Student: The target is the hydrolase TatD from Sutterellaceae: MTGMRLFDSHCHINSKEFDEDREEVIARMKESGLTGAVVIGCEDPELKPLRALLSQHPGYLWGAWALHPEYQDVDHEPTVEEICSANADPNFVAVGETGLDYYWHKPPCPWQVERFLRHIEAAKRLGKPLIIHARDAESEAVDILKSENAGETGFVLHCFSSTAEVAKKALDAGGMIGINGNMTFKRSVAIQDACAAIPMDRILAETDCPYLAPVPKRGRRNEPSFVAYTVAKIAALHQIAAEEAARMTEANARRFFRLPPPVSGE

The starting nanobody, numbered sequentially, is: QVQLVETGGGLVQPGGSLKLSCAASGSTFSIYVMGWYRQAPGKQRELVATMSTYGGIKSEDSVKGRFTISRDNAKNTVYLQMNSLKPEDTAVYYCNAAGDGDPDYEYWGQGTQVTVSS

Here is the predicted structure of the unmutated complex.
Amino acid sequence: MTGMRLFDSHCHINSKEFDEDREEVIARMKESGLTGAVVIGCEDPELKPLRALLSQHPGYLWGAWALHPEYQDVDHEPTVEEICSANADPNFVAVGETGLDYYWHKPPCPWQVERFLRHIEAAKRLGKPLIIHARDAESEAVDILKSENAGETGFVLHCFSSTAEVAKKALDAGGMIGINGNMTFKRSVAIQDACAAIPMDRILAETDCPYLAPVPKRGRRNEPSFVAYTVAKIAALHQIAAEEAARMTEANARRFFRLPPPVSGE
Amino acid sequence: QVQLVETGGGLVQPGGSLKLSCAASGSTFSIYVMGWYRQAPGKQRELVATMSTYGGIKSEDSVKGRFTISRDNAKNTVYLQMNSLKPEDTAVYYCNAAGDGDPDYEYWGQGTQVTVSS
Repeated sequence: MTGMRLFDSHCHINSKEFDEDREEVIARMKESGLTGAVVIGCEDPELKPLRALLSQHPGYLWGAWALHPEYQDVDHEPTVEEICSANADPNFVAVGETGLDYYWHKPPCPWQVERFLRHIEAAKRLGKPLIIHARDAESEAVDILKSENAGETGFVLHCFSSTAEVAKKALDAGGMIGINGNMTFKRSVAIQDACAAIPMDRILAETDCPYLAPVPKRGRRNEPSFVAYTVAKIAALHQIAAEEAARMTEANARRFFRLPPPVSGE
Repeated sequence: QVQLVETGGGLVQPGGSLKLSCAASGSTFSIYVMGWYRQAPGKQRELVATMSTYGGIKSEDSVKGRFTISRDNAKNTVYLQMNSLKPEDTAVYYCNAAGDGDPDYEYWGQGTQVTVSS
């Protein structure tokens, strides 16, 4: 027993990349000390399989659903009512992944803003926090979240890849910062500087698996048990023990997502 | 570790069409940004088109409307449909797989020659 209490605040273990070994991946999560994870659905076809996966792991896996901002030319934009219905089950603990992506879609993208606003409104109606995708659009996404008072029910900038200035802006708007494996990369100096400047009680640790495997697992399919490496780097930057950073980030996730205490201890 | 093998290159007349295929093996294909680049003799390699894991597309302005990138994650294959080919499209075309937001993990195929000539 390592004594680590870990939580993966953002993963895609529902994706096809895990179809052959998903249960083995979940077993490794438990062996590594993960007390749970939030599993993300990004489009309508994922919703039914996601619900099935969550029902197989009650009290351990939770969900979130949104239509991801990268999806252009969809047949149907979900209404606020549909987003609420998709996330109504108590096992769904956030609305997300939603927001803005100006890396893959050159602005202006009014269709992304309209989609984002609908997801924000749904989260307000549900009383559930938001999981935010923002790429080359972080400042604008935070401005929208601030103007919508999204800090009152909560939001997290997932997969944070920006500067300490942007992080401060999100924190000032009442947000949390999602730190994943990209922060461990040697070249990620700006993300590391930002991470060091973020108060520990505002950090959610995550993998975004199957993507962005942390050092030293680079080049492999990422998985939730690898969050331990990201937490170790967070701990080093904050000059605290890895076990302390793990407990703090796990507690942050349970508070942010309003989760019950972990099922079974020892 | 990803290995990339391009096929479908060849000689084609101006105005013609070709479809390039890139088969990937050895790793999880669907987590990579897949792309096509080209290098004409004496020139630097340049982006033709890339596609994110969610279907976002970036392409060079000179090929917009003529070239279409697509991917089939079930077959671990990315395609480049090239229409209305011009002599200036003559180049070696390379398949690329890169981690999204992870520039240290990038793989290249050996390339396939496309020649647009009468």

Tutor: Every structure and effect on binding here is a model's prediction, untested by experiment.

Student: The binder's Asp100, in CDR3, forms a salt bridge with target Arg135 but lies near the like-charged Glu70. What does D100W do?

Tutor: It is computed to be unfavorable, so Asp100 stays. Tryptophan only grazes target Tyr211 and Leu212, and binder Lys58 loses its hydrogen bond to target Tyr103's backbone. Losing the salt bridge probably outweighs relieving the repulsion.

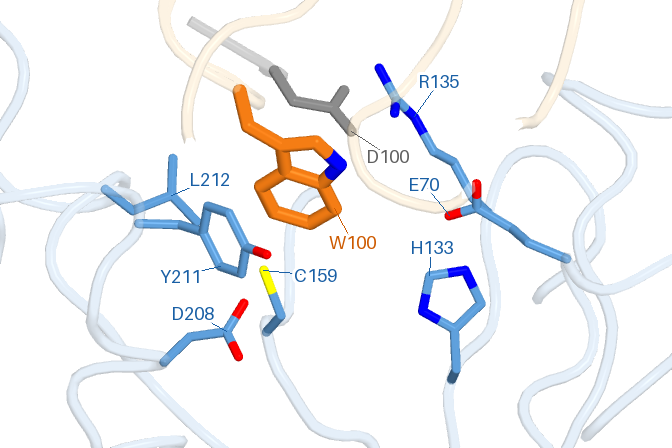
D100W near target Glu70, Arg135 and Tyr211, with the old side chain gray, the new orange and target residues blue. Throughout, dashed lines are the polar contacts of just the one model drawn; only those that persist from model to model count as bonds in the text.

Student: Thr53, in CDR2, rests against target Tyr211. What about T53V?

Tutor: The swap is computed to be neutral and is not kept. Valine barely reaches Tyr211, suggesting that this contact contributes little.

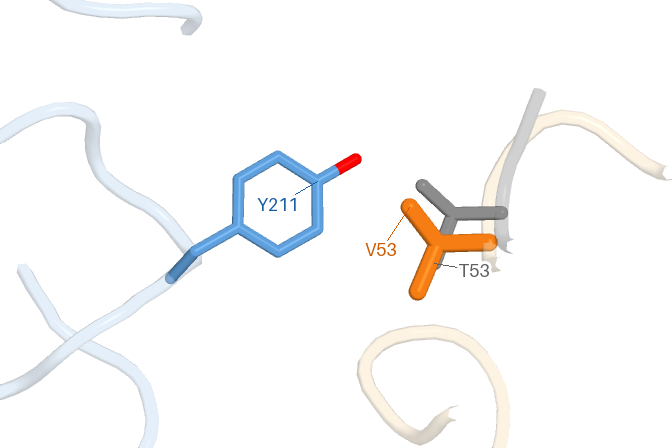
T53V beside target Tyr211.

Student: And S30P, in CDR1, where serine hydrogen-bonds to target Glu17?

Tutor: Also computed to be neutral, so serine remains. Proline meets target Pro210, Tyr211 and Arg221, and binder Tyr32 engages target Glu70 and Trp104, while binder Ile31 and Thr53 lose packing. Gains and losses may cancel.

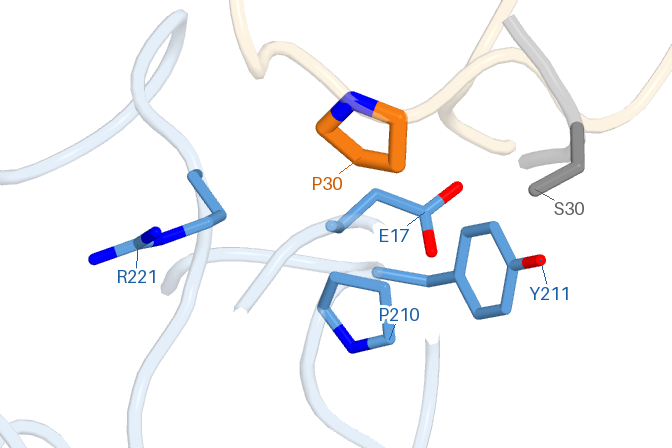
S30P with target Glu17, Pro210, Tyr211 and Arg221, the old binder overlaid on the new pose.

Student: Tyr105, in CDR3, lies against target Arg218 and Gly219. How does Y105N fare?

Tutor: That mutation is computed to be unfavorable and is dropped. Asparagine hardly touches either residue, and binder Asp100 trades target Arg135 for Arg218. The broad ring may help hold CDR3 in place.

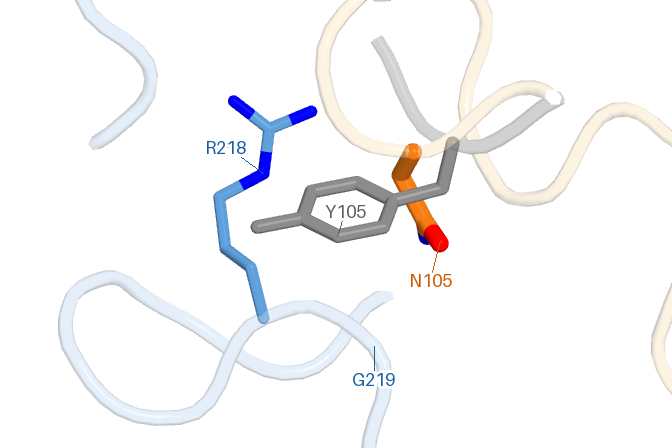
Y105N beside target Arg218 and Gly219.

Student: What of P103Y, where the CDR3 proline just brushes target Arg187?

Tutor: Its effect is computed to be negligible, and proline stays. Tyrosine also only brushes Arg187, so the ring seems to find nothing useful.

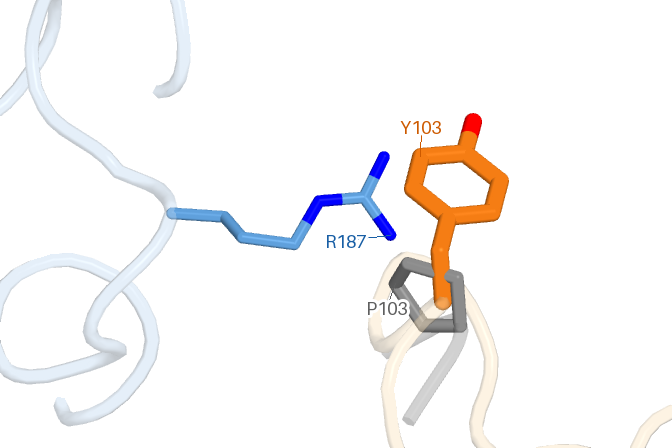
P103Y near target Arg187.

Student: Ile57, in CDR2, grazes target Trp104. Does I57V matter?

Tutor: It is computed to be neutral, leaving isoleucine in place. Valine makes the same marginal contact, so the missing methyl group probably did little.

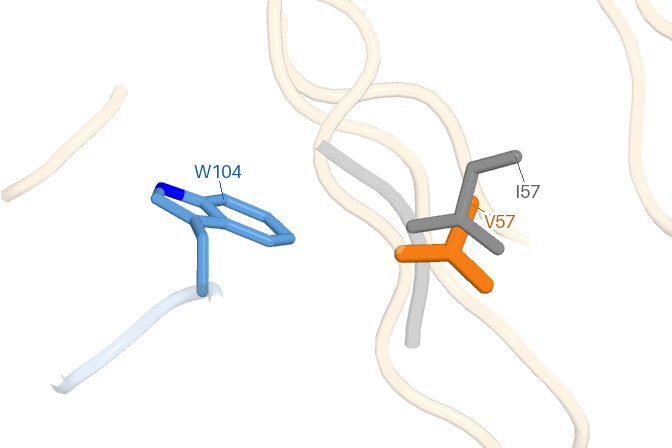
I57V near target Trp104.

Student: Gly101, in CDR3, scarcely touches target Arg135, Phe185 and Leu212. What happens with G101Y?

Tutor: This is computed to be favorable and becomes the best design so far. Tyrosine packs against target Arg135, Cys159, Ser161 and Leu212, apparently filling space that glycine left empty. Binder Tyr32 also gains a hydrogen bond to target Gly219's backbone, though binder Asp104 loses its salt bridge to target Arg218.

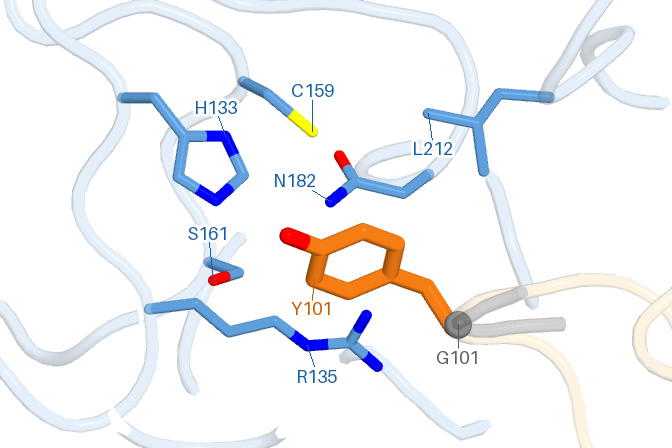
G101Y among target Arg135, Cys159, Ser161 and Leu212.

Student: Then what about Y32L, replacing the CDR1 tyrosine that bonds to Gly219?

Tutor: Against the best design so far, it is computed to be neutral and is not adopted. Leucine has no lasting target contact, so that hydrogen bond looks dispensable.

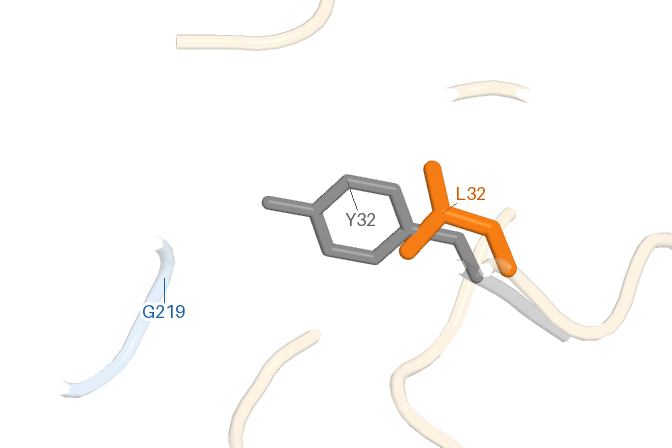
Y32L near target Gly219.

Student: Gly99, in CDR3, has no stable contact with the target. And G99D?

Tutor: Computed to be neutral, so glycine stays. Aspartate forms a salt bridge with target Arg218 and binder Asp100's backbone bonds to target Arg135, while Tyr32's hydrogen bond disappears. The cost of stripping water from the charges may offset the gain.

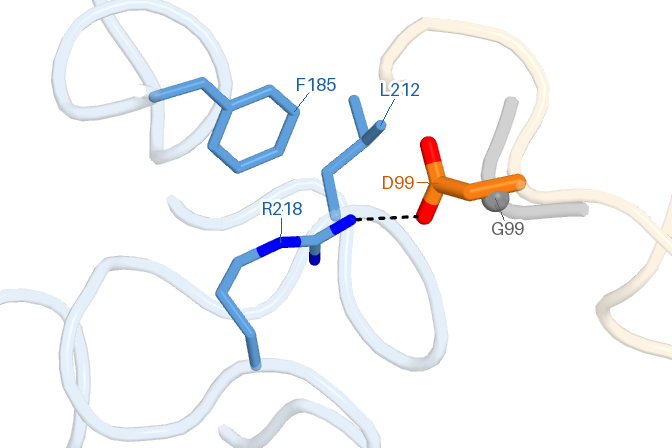
G99D near target Phe185, Leu212 and Arg218.

Student: Binder Ser30 still hydrogen-bonds to target Glu17. What does S30K do?

Tutor: Lysine is computed to be unfavorable and is discarded. It leans on Glu17 without forming a salt bridge, and Tyr32's bond is lost. Unlike proline, it seems to gain too little packing to replace serine's hydrogen bond.

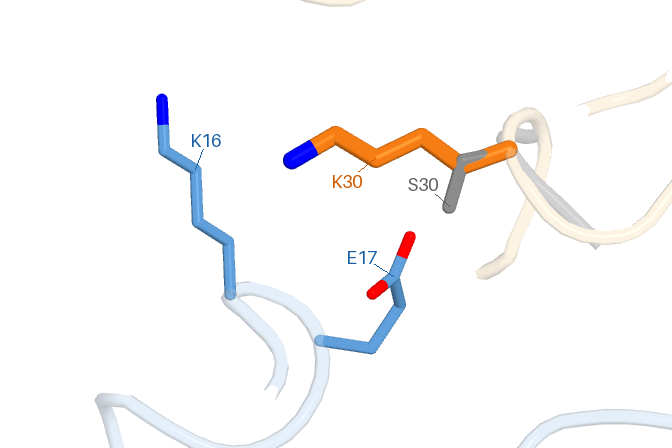
S30K beside target Lys16 and Glu17.

Student: Asp104, in CDR3, packs against target Arg187 and pairs with its charge. How about D104T?

Tutor: The change is computed to be neutral, and aspartate is retained. Threonine keeps the packing while binder Asp102 takes over the salt bridge, which probably compensates.

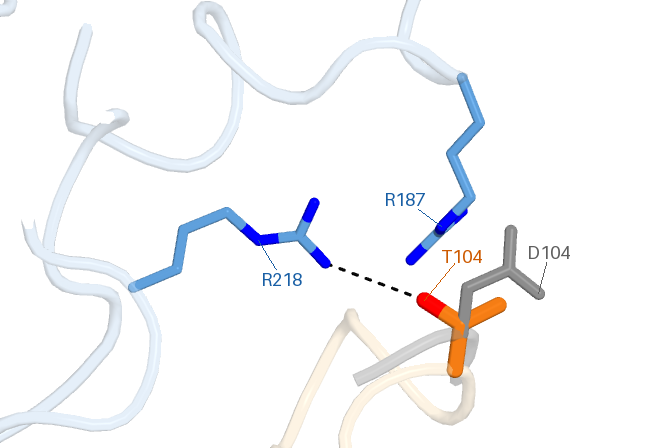
D104T near target Arg187 and Arg218.

Student: Binder Tyr101 contacts target Arg135, Cys159, Ser161 and Leu212. What comes of Y101L?

Tutor: It is computed to be unfavorable, so tyrosine stays. Leucine keeps only Arg135, and Tyr32's bond goes. Like glycine, it is probably too short to fill this space.

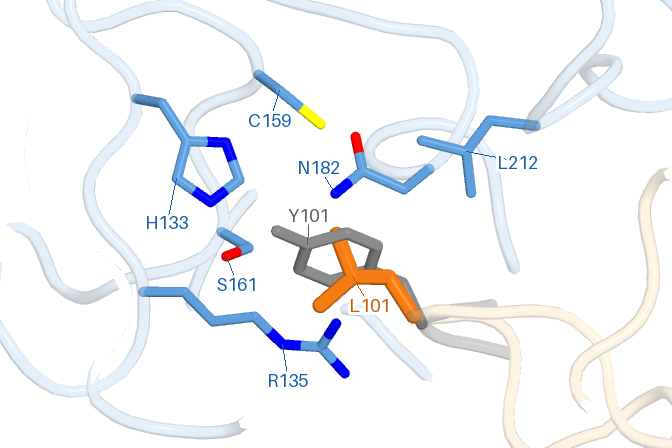
Y101L among target Arg135, Cys159, Ser161 and Leu212.

Student: And D100Y, at the binder aspartate paired with target Arg135?

Tutor: This too is computed to be unfavorable and is set aside. Tyrosine hydrogen-bonds to target Glu70 and packs against Tyr211, but the salt bridge and Tyr32's bond vanish. Both aromatic replacements suggest that the negative charge matters here.

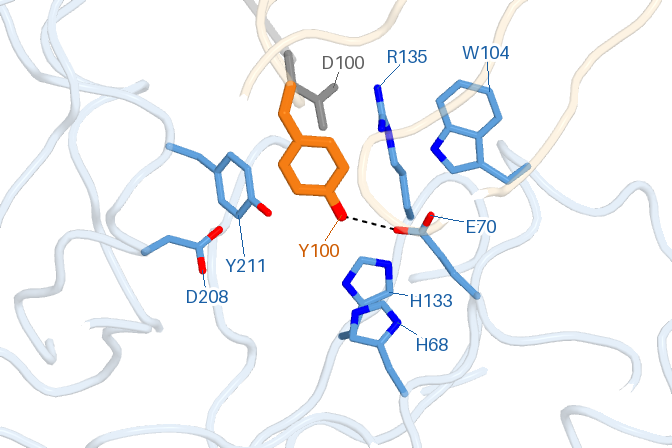
D100Y near target Glu70, Arg135 and Tyr211.

Student: Tyr54, in CDR2, sits against target His68, Glu70 and Tyr71. What about Y54R?

Tutor: Arginine is computed to be favorable and joins Tyr101 in the best design so far. It touches the same residues, and binder Lys64 comes near the like-charged target Lys106, so the contacts don't explain the gain. A positive charge may suit the nearby target Glu70 and Glu97.

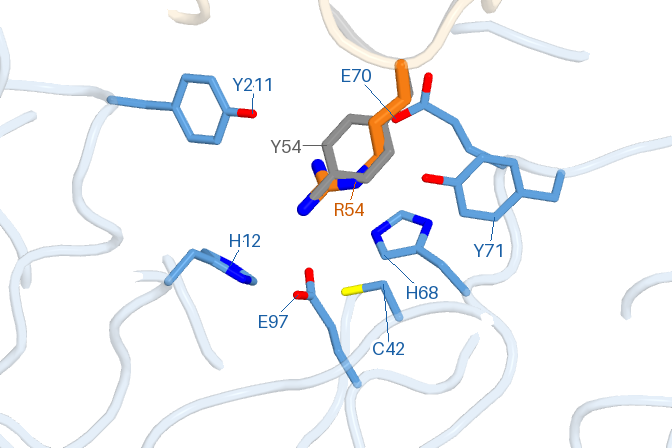
Y54R among target His68, Glu70, Tyr71 and Glu97.

Student: Gly56, also in CDR2, barely meets target Glu70 and Trp104. What does G56A bring?

Tutor: The added methyl group is computed to be favorable and is carried forward. Alanine packs against Trp104, and the Lys64 repulsion disappears. Covering more of the tryptophan ring plausibly helps.

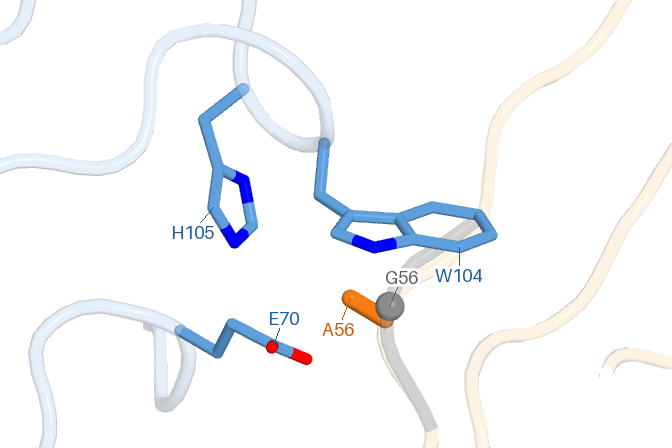
G56A beside target Glu70, Trp104 and His105.

Student: Thr50, in CDR2, also lies against target Trp104. And T50I?

Tutor: That one is computed to be neutral, so threonine stays. Isoleucine packs there too, and binder Arg54 gains a salt bridge to target Glu70. Threonine apparently covers the ring well enough.

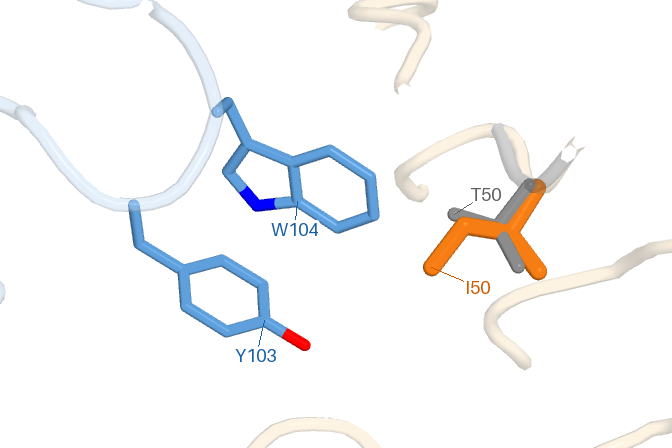
T50I near target Tyr103 and Trp104.

Student: Which design is best overall?

Tutor: The one combining G101Y, Y54R and G56A. It is computed to be far more favorable than the start, with a confidently predicted interface. Its sequence is: QVQLVETGGGLVQPGGSLKLSCAASGSTFSIYVMGWYRQAPGKQRELVATMSTRGAIKSEDSVKGRFTISRDNAKNTVYLQMNSLKPEDTAVYYCNAAGDYDPDYEYWGQGTQVTVSS

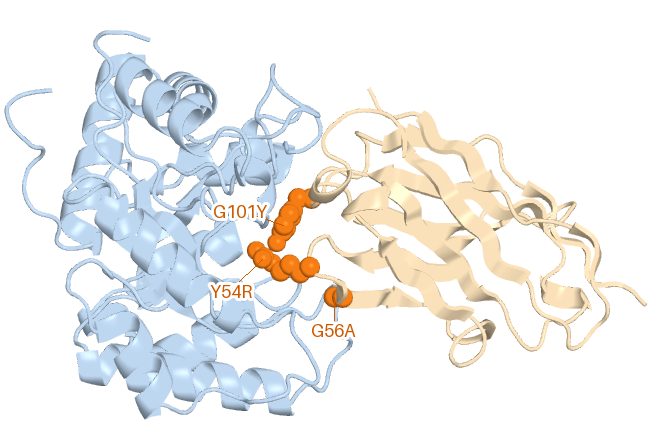
The final complex, with the target pale blue, the binder pale orange and the mutated side chains as orange spheres.

Student: So what does this target want from a binder?

Tutor: The predictions favor a long aromatic side chain at binder position 101, reaching target Cys159, Ser161 and Leu212, beside an aspartate at 100 paired with target Arg135. Binder Asp102 and Asp104 meet target Arg218 and Arg187, while Tyr105 covers target Arg218 and Gly219.

In CDR2, they favor arginine at 54, which in the final model forms a salt bridge with target Glu97, and alanine at 56. That alanine joins binder Val33, Thr50, Ser52 and Lys58 around target Trp104.

They disfavor aromatics at binder position 100, smaller replacements for Tyr101 or Tyr105, and lysine at 30. Extra bulk at 103 or an added charge at 99 brings no predicted benefit.